The binder covers a largely hydrophobic surface on its target, a polyhydroxyalkanoic acid system protein (PHA_gran_rgn) from Planctomycetota. Helices, strands and loops all contribute to this patch, which is rich in phenylalanine and methionine.

The target's sequence is: MPKFNVTVPHTLSKEEALERLKRFSDLIGNRYAGQVKDISQSWDGDKLNFGFTTFGFKIGGVVESTDSGVSVAGDLPMMAAPFKGKVESSIQEELAKLLRA

The binder is a nanobody that starts as: QVQLVESGGGMVQPGGSLRLSCAASGFTFGDYPMAWVRRAPGKGPEWVSTITEDGDETYYADSVKGRFTISRDNAKNTLYLQMNSLKPEDTALYYCARLVDPGLALFADIIDYWGQGTQVTVSS

Predicted complex (target, then binder):
Amino acid sequence: MPKFNVTVPHTLSKEEALERLKRFSDLIGNRYAGQVKDISQSWDGDKLNFGFTTFGFKIGGVVESTDSGVSVAGDLPMMAAPFKGKVESSIQEELAKLLRA
Amino acid sequence: QVQLVESGGGMVQPGGSLRLSCAASGFTFGDYPMAWVRRAPGKGPEWVSTITEDGDETYYADSVKGRFTISRDNAKNTLYLQMNSLKPEDTALYYCARLVDPGLALFADIIDYWGQGTQVTVSS
Repeated sequence: MPKFNVTVPHTLSKEEALERLKRFSDLIGNRYAGQVKDISQSWDGDKLNFGFTTFGFKIGGVVESTDSGVSVAGDLPMMAAPFKGKVESSIQEELAKLLRA
Repeated sequence: QVQLVESGGGMVQPGGSLRLSCAASGFTFGDYPMAWVRRAPGKGPEWVSTITEDGDETYYADSVKGRFTISRDNAKNTLYLQMNSLKPEDTALYYCARLVDPGLALFADIIDYWGQGTQVTVSS
């Protein structure tokens, strides 16, 4: 299974970045609850472990927040393999918007 | 208007073969990766296969590898799925799907258009 890894810098405090990430992850989870199965989110300090099942795939990844940046790493399901570069760019763009001062 | 129309489904015995077709119209077919997705009774959608825009790369779910072959003919705006060695667990409504960059919606928004589906029934 292919992997992706994206890191986005920010100038927020770690607490502000985490708060925005928590609200955003809740909105995404609620919006897509009916389209995916086994949604899970588990915070371990500054790391979010997330997972869900869609189209028969079990998807998982890690979001990590630091004082200077946010990184997202995970498995890209083979269904999405043609889009690896575009998915990474889209994640980067949306996180940059979320993390603007 | 984007249209995707599947055909070629039917009833077959275990071990049989079927070839599904999907006629595409209303968009530049060769600009999009395409997929087959199936929905068995009482279950959610399951990805079957993906093909790149130009057909150079193909991807399969483990459950169908070696039995199913995805292909496309961009000159005819048609997507195909050759299904061999069919099993009762392959019984499902099969959809042709156009794929787009899912963004942060990840894989929930990767399909922007579906066909109406074609039924495949494999019975002993």

Numbering runs sequentially along each chain, not by an antibody scheme. The nanobody's CDR3 loop lies across the patch, CDR2 meets the target loop around Pro82, and framework residues touch target Phe55.

Each variant is made from the current lead, initially the starting design, and compared with it. All structures and changes in binding described here are computed, not measured.

## Positions 102, 104 and 108

In CDR3, Pro102 touches target Phe83 and Val87, Leu104 touches target Ile91 and Glu94, and Ala108 touches target Gln35. What happens with glycine in place of Pro102 and serine in place of both Leu104 and Ala108?

Computed binding goes down, and the variant cannot be placed reliably. Lost hydrophobic surface or a looser loop could be responsible.

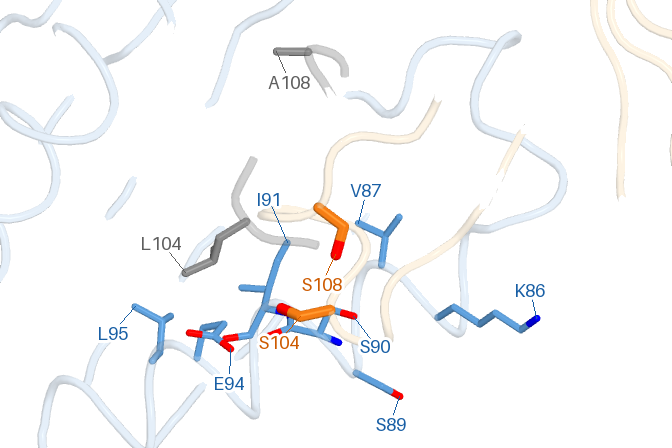
Serines in place of Leu104 and Ala108, overlaid on the lead's pose, with old side chains gray, new ones orange and target residues such as Ile91 and Glu94 blue. Throughout, dashed lines are the polar contacts of just the one model drawn; a bond that most other predictions lack is treated as absent in the text.

## Positions 104, 108 and 110

What if the same two serines come with alanine in place of Ile110, which rests against target Met79, Ala80 and Phe83?

Predicted affinity is lower, and the pose is uncertain. All three mutations make the loop less hydrophobic, which probably suits this oily patch poorly, though none can be singled out.

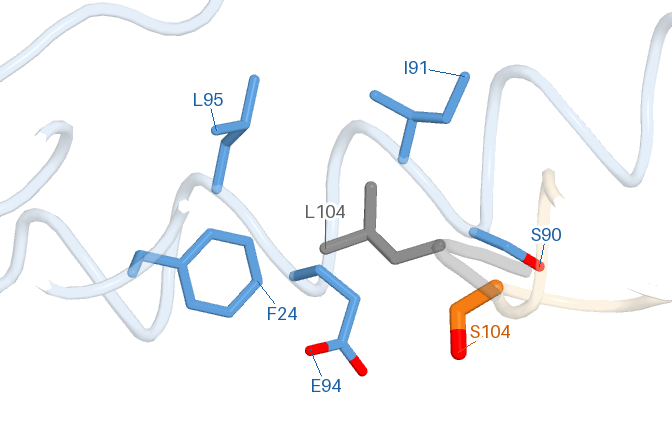
Serine in place of Leu104, near target Phe24, Ile91 and Glu94.

## Position 53

Glu53 in CDR2 has no lasting contact with the target. Does the shorter aspartate in its place matter?

Predicted affinity is essentially unchanged, so the lead stays. Aspartate keeps the charge and likewise finds no steady partner.

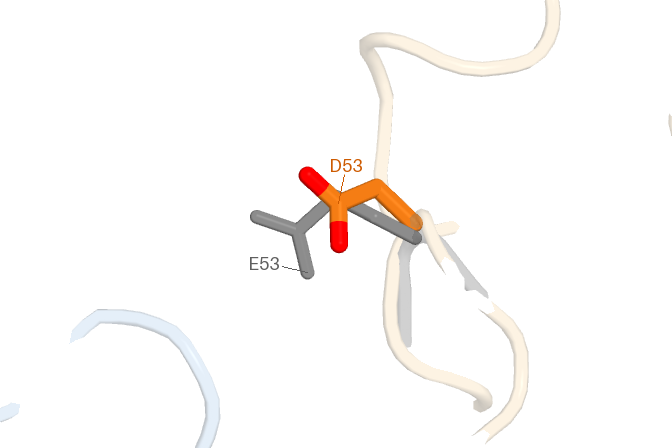
Aspartate in place of Glu53, with no target residue near enough to draw.

## Position 104

How does asparagine fare in place of Leu104, the neighbor of target Ile91 and Glu94?

It is disfavored by the calculation, which yields no dependable pose. Asparagine is close to leucine in size, so the likely cost is a polar amide against the target's Ile91.

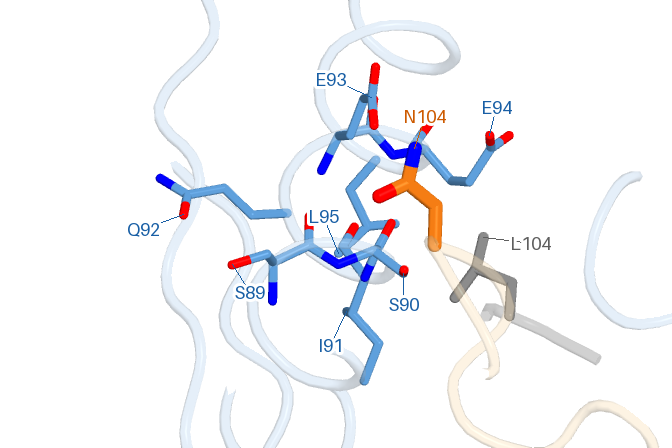
Asparagine in place of Leu104, overlaid on the lead's pose beside target Ser90, Ile91 and Glu94.

## Position 99

Leu99, early in CDR3, leans on target Phe83. What does arginine in its place do?

Predicted affinity decreases sharply, leaving the pose unresolved. Arginine can stack on aromatic rings, but here its length and charge may be hard to bury.

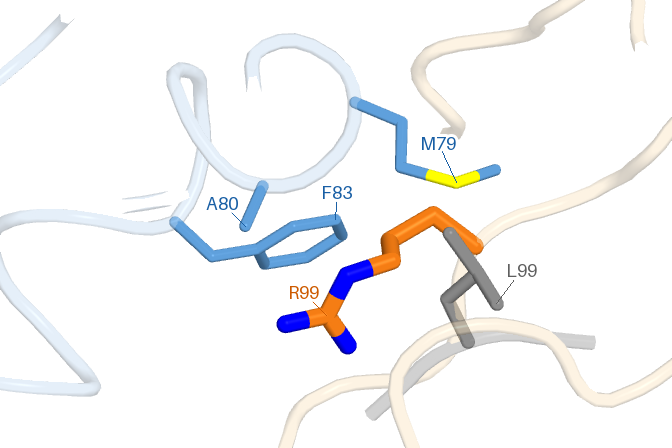
Arginine in place of Leu99, near target Met79, Ala80 and Phe83.

## Positions 50, 102 and 107

Thr50 in CDR2 hydrogen-bonds to the backbone of target Met79 and touches target Pro82. In CDR3, Pro102 meets target Phe83 and Val87, while Phe107 meets target Phe52, Leu76, Pro77 and Ala80. What follows from methionine in place of Thr50, leucine in place of Pro102 and tryptophan in place of Phe107?

Computed binding goes down steeply, with no trustworthy pose. Methionine lacks threonine's hydroxyl, and three larger side chains may crowd the interface, but their effects cannot be separated.

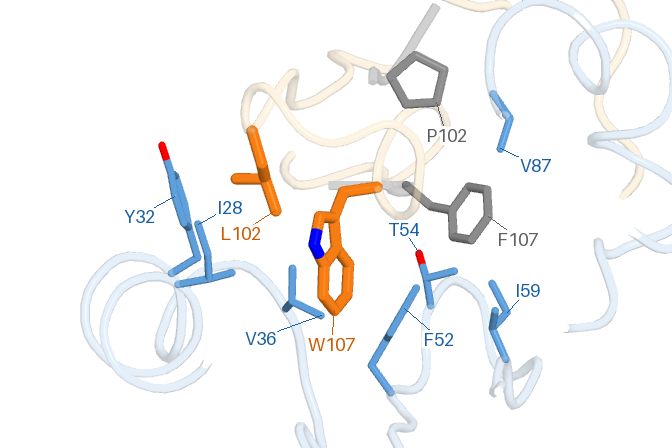
Tryptophan in place of Phe107 and leucine in place of Pro102, with target Tyr32, Phe52 and Val87.

## Position 111

Ile111 in CDR3 contacts target Phe55. How about tryptophan in its place?

Predicted affinity is lower, and the placement is unclear. Binder Pro45 and Trp114 already touch that ring, perhaps leaving little room for an indole.

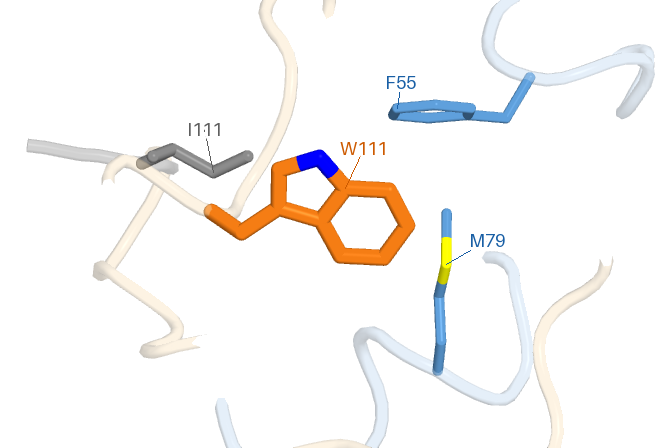
Tryptophan in place of Ile111, beside target Phe55 and Met79.

## Positions 100, 109 and 110

In CDR3, Val100 grazes target Phe83, Asp109 grazes target Gln35, and Ile110 sits against target Met79, Ala80 and Phe83. What comes of phenylalanine in place of Val100, isoleucine in place of Asp109 and tyrosine in place of Ile110?

The combination is disfavored by the calculation. Added bulk may distort the loop, though there is no firm pose to show it.

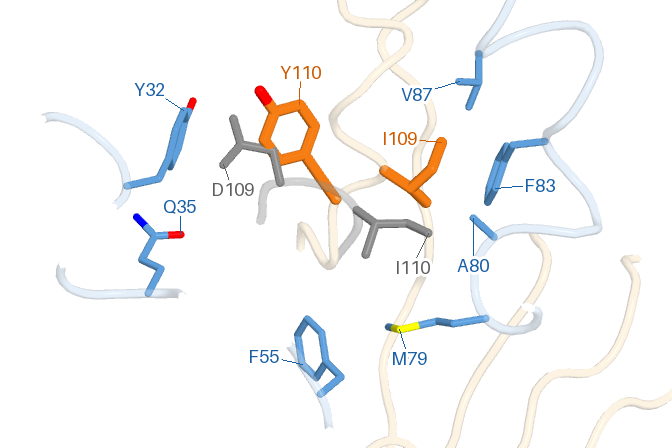
Tyrosine in place of Ile110 and isoleucine in place of Asp109, overlaid on the lead's pose near target Gln35, Met79 and Phe83.

## Position 104 again

What about valine in place of Leu104, against target Ile91 and Glu94?

Computed binding holds about level, and the lead keeps leucine. Valine retains both contacts and also touches target Ser90. Set beside asparagine, this suggests that nonpolar character matters more here than exact shape.

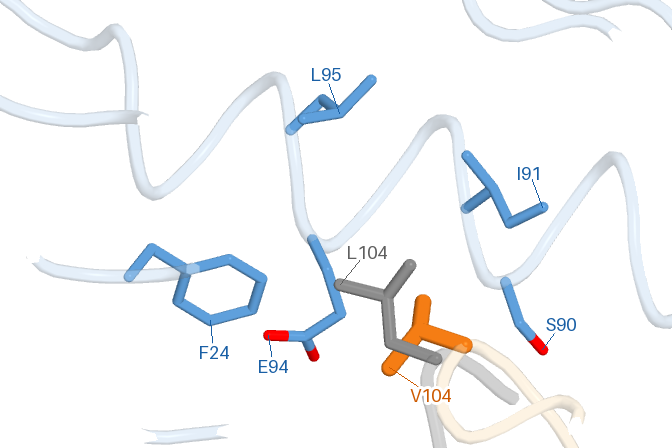
Valine in place of Leu104, with target Ser90, Ile91 and Glu94.

## Position 107

Phe107 lies against target Phe52, Leu76, Pro77 and Ala80. Which way does isoleucine in its place move the prediction?

Predicted affinity increases, and this variant becomes the current lead. Ile107 keeps target Pro77 but trades the other partners for target Thr54, Phe55, Phe57 and Ile59. A compact, branched side chain apparently fits among these residues better than a flat ring.

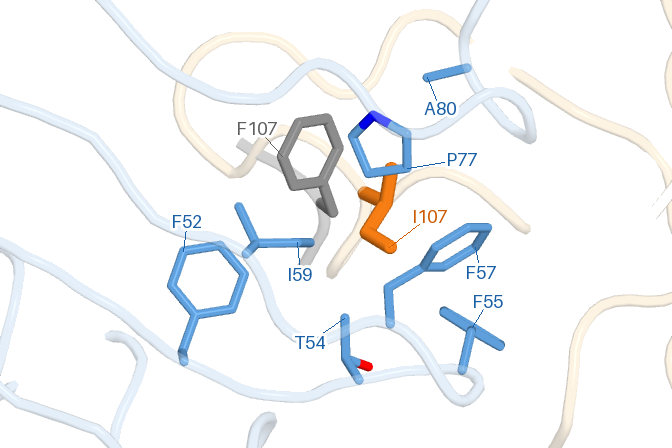
Isoleucine in place of Phe107, among target Thr54, Phe55, Phe57, Ile59 and Pro77.

## Position 99 again

Leu99 touches the ring of target Phe83. What happens with another ring, phenylalanine, in its place?

Predicted affinity is far lower, and no convincing pose emerges. Since arginine fares similarly, the position may be limited by space as well as by charge.

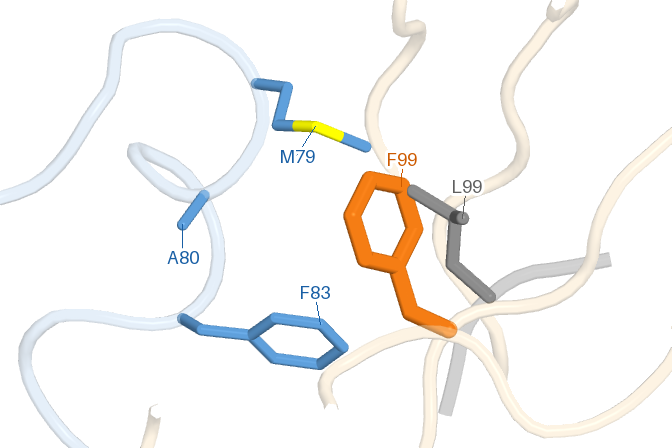
Phenylalanine in place of Leu99, near target Met79, Ala80 and Phe83.

## Position 110

How does phenylalanine do in place of Ile110, next to target Met79, Ala80 and Phe83?

Computed binding goes down, and the geometry is uncertain. Both side chains are hydrophobic, so size or shape is the likelier problem.

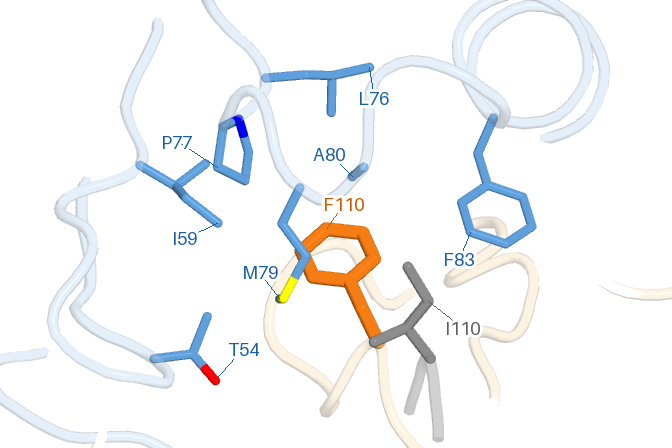
Phenylalanine in place of Ile110, with target Pro77, Met79, Ala80 and Phe83.

## Position 103

Gly103 in CDR3 only brushes target Val87 and Ser90. What does glutamate in its place change?

It is strongly disfavored by the calculation, without a settled pose. The loop may need a backbone conformation that suits glycine, or lack room for a charged side chain.

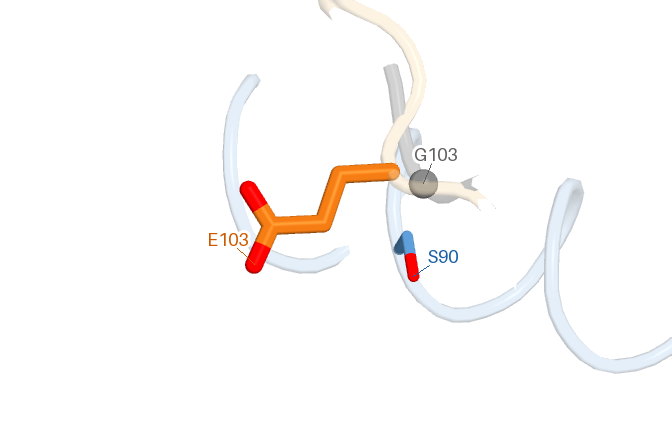
Glutamate in place of Gly103, beside target Ser90.

## Position 50

Thr50 hydrogen-bonds to the target backbone at Met79 and touches target Pro82. What if asparagine, also polar, stands in its place?

Predicted affinity decreases greatly, and the complex is poorly defined. The bond probably depends on the precise reach of threonine's hydroxyl.

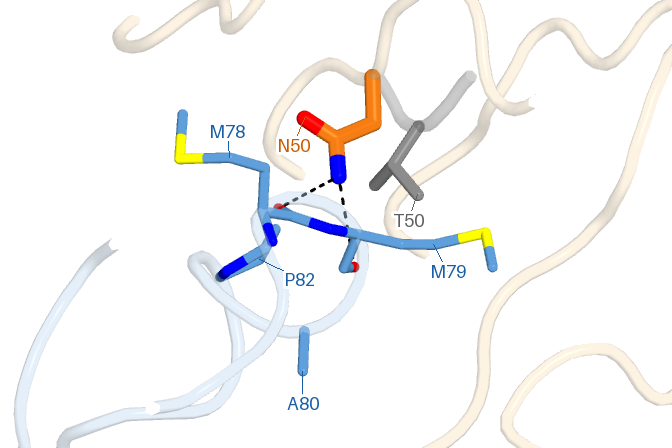
Asparagine in place of Thr50, near target Met78, Met79 and Pro82.

## Position 103 again

What about threonine in place of Gly103, which skims target Val87 and Ser90?

Computed binding goes down. Thr103 contacts target Ser90, and binder Leu99 gains target Met79. However, binder Leu106 loses target Phe4 and Phe52, and framework Trp47 loses a backbone hydrogen bond with target Phe55. A side chain here seems to shift how the nanobody sits.

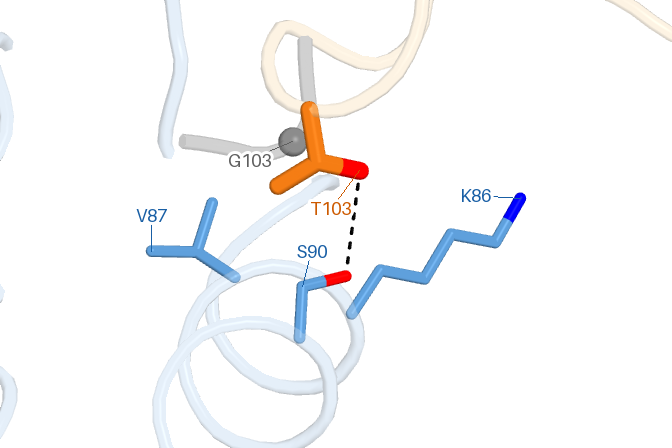
Threonine in place of Gly103, with target Lys86, Val87 and Ser90.

## Position 105

Ala105 in CDR3 rests on target Tyr32. What is the effect of glycine in its place?

Computed binding goes up, and the mutation joins the current lead. Gly105 hydrogen-bonds through its backbone to target Tyr32. Removing the methyl group may let the loop settle closer.

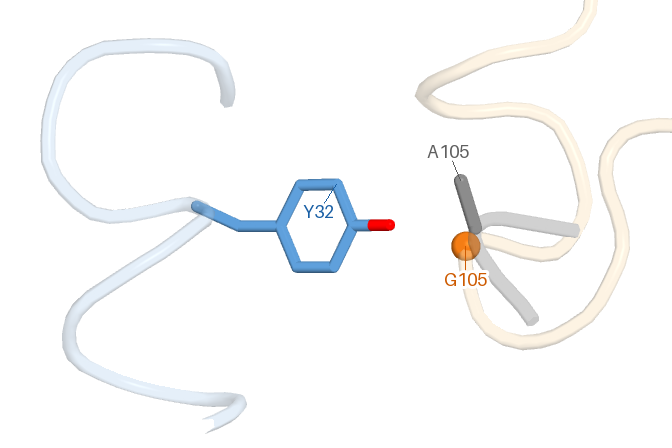
Glycine in place of Ala105, beside target Tyr32.

## Position 106

Leu106 in CDR3 sits against target Phe4 and Phe52. How does phenylalanine fare in its place?

Predicted affinity is lower. The ring keeps both partners and adds target Val87 and Ile91, so the contacts do not explain the result.

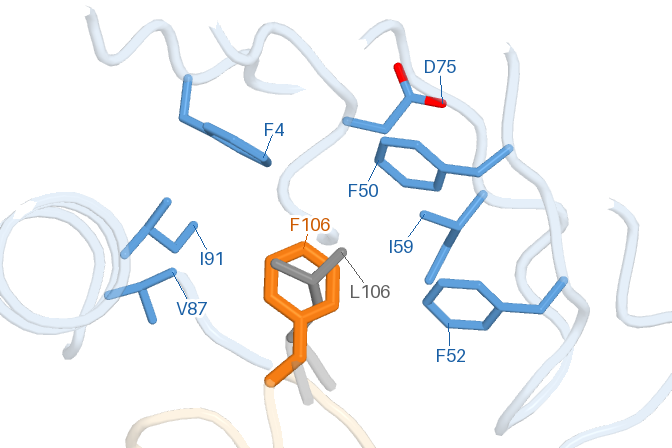
Phenylalanine in place of Leu106, among target Phe4, Phe52, Val87 and Ile91.

## Position 105 again

What happens with leucine in place of Gly105, whose backbone bonds to target Tyr32?

Predicted affinity decreases sharply. Leucine touches the tyrosine, but the hydrogen bond is gone, and binder Ile107 loses target Phe55, Phe57 and Pro77. Bulk here probably levers the loop away, consistent with glycine's advantage over alanine.

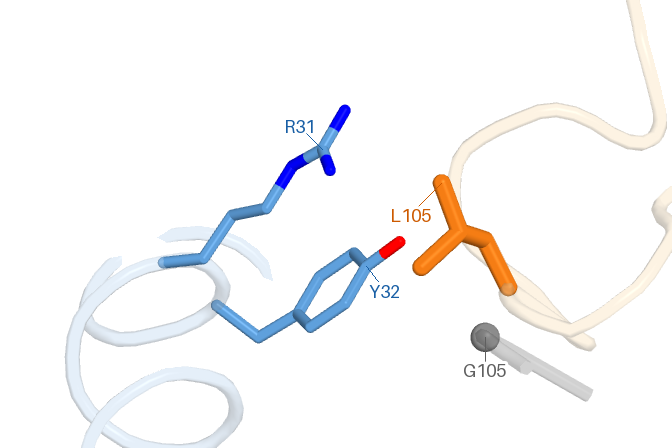
Leucine in place of Gly105, near target Arg31 and Tyr32.

## Positions 53, 56 and 108

Glu53 and Asp56 in CDR2 have no steady partners, while Ala108 now touches target Tyr32. What results from aspartate in place of Glu53, asparagine in place of Asp56 and isoleucine in place of Ala108?

The variant is favored by the calculation, and all three mutations are kept. Ile108 reaches target Tyr32, Gln35, Val36 and Phe52, although binder Gly105 loses its hydrogen bond. The two CDR2 residues still make no stable contact, so the added packing is a plausible cause, but no variant isolates it.

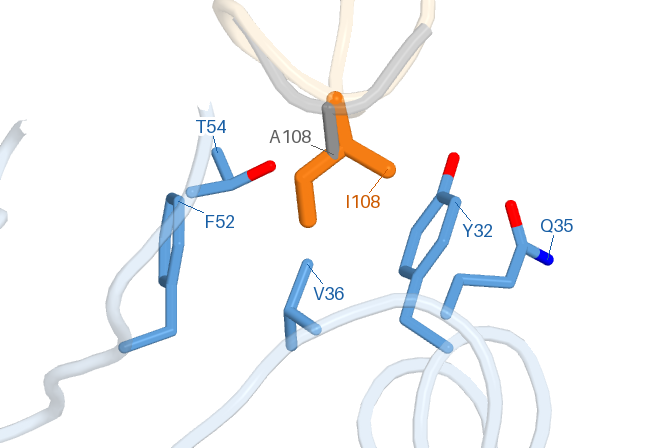
Isoleucine in place of Ala108, with target Tyr32, Gln35, Val36 and Phe52.

## The resulting design

That variant is the best overall, with predicted affinity far higher than the starting design's and a confidently modelled interface. It carries Asp53, Asn56, Gly105, Ile107 and Ile108.

Its sequence is: QVQLVESGGGMVQPGGSLRLSCAASGFTFGDYPMAWVRRAPGKGPEWVSTITDDGNETYYADSVKGRFTISRDNAKNTLYLQMNSLKPEDTALYYCARLVDPGLGLIIDIIDYWGQGTQVTVSS

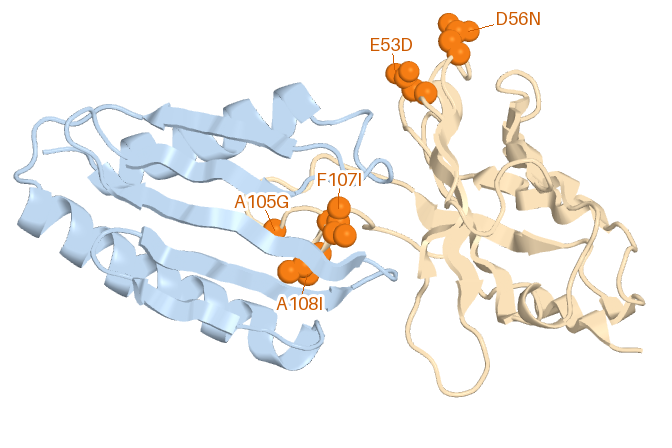
The final complex, with the target pale blue, the binder pale orange and side chains that differ from the start as orange spheres.

## What this target wants

The predictions favor a CDR3 that meets the target's aromatic rings with branched aliphatic side chains. Binder Leu106, Ile107 and Ile108 cover the region around target Phe52, while binder Leu99, Ile110 and Ile111 together cover target Phe83, Met79 and Phe55. Leucine or valine serves at binder position 104, and glycine is preferred at 103 and 105, probably to let the loop sit close.

Outside CDR3, the modelled interface includes Thr50, hydrogen-bonded to the backbone of target Met79, and framework Pro45 and Trp47, whose backbones bond to that of target Phe55.

The calculation disfavors aromatic replacements at binder positions 99, 106, 110 and 111, arginine at 99, asparagine at 50 or 104, and added bulk at 103 or 105. On this hydrophobic surface, predicted binding appears to depend more on a side chain's fit than on making it larger.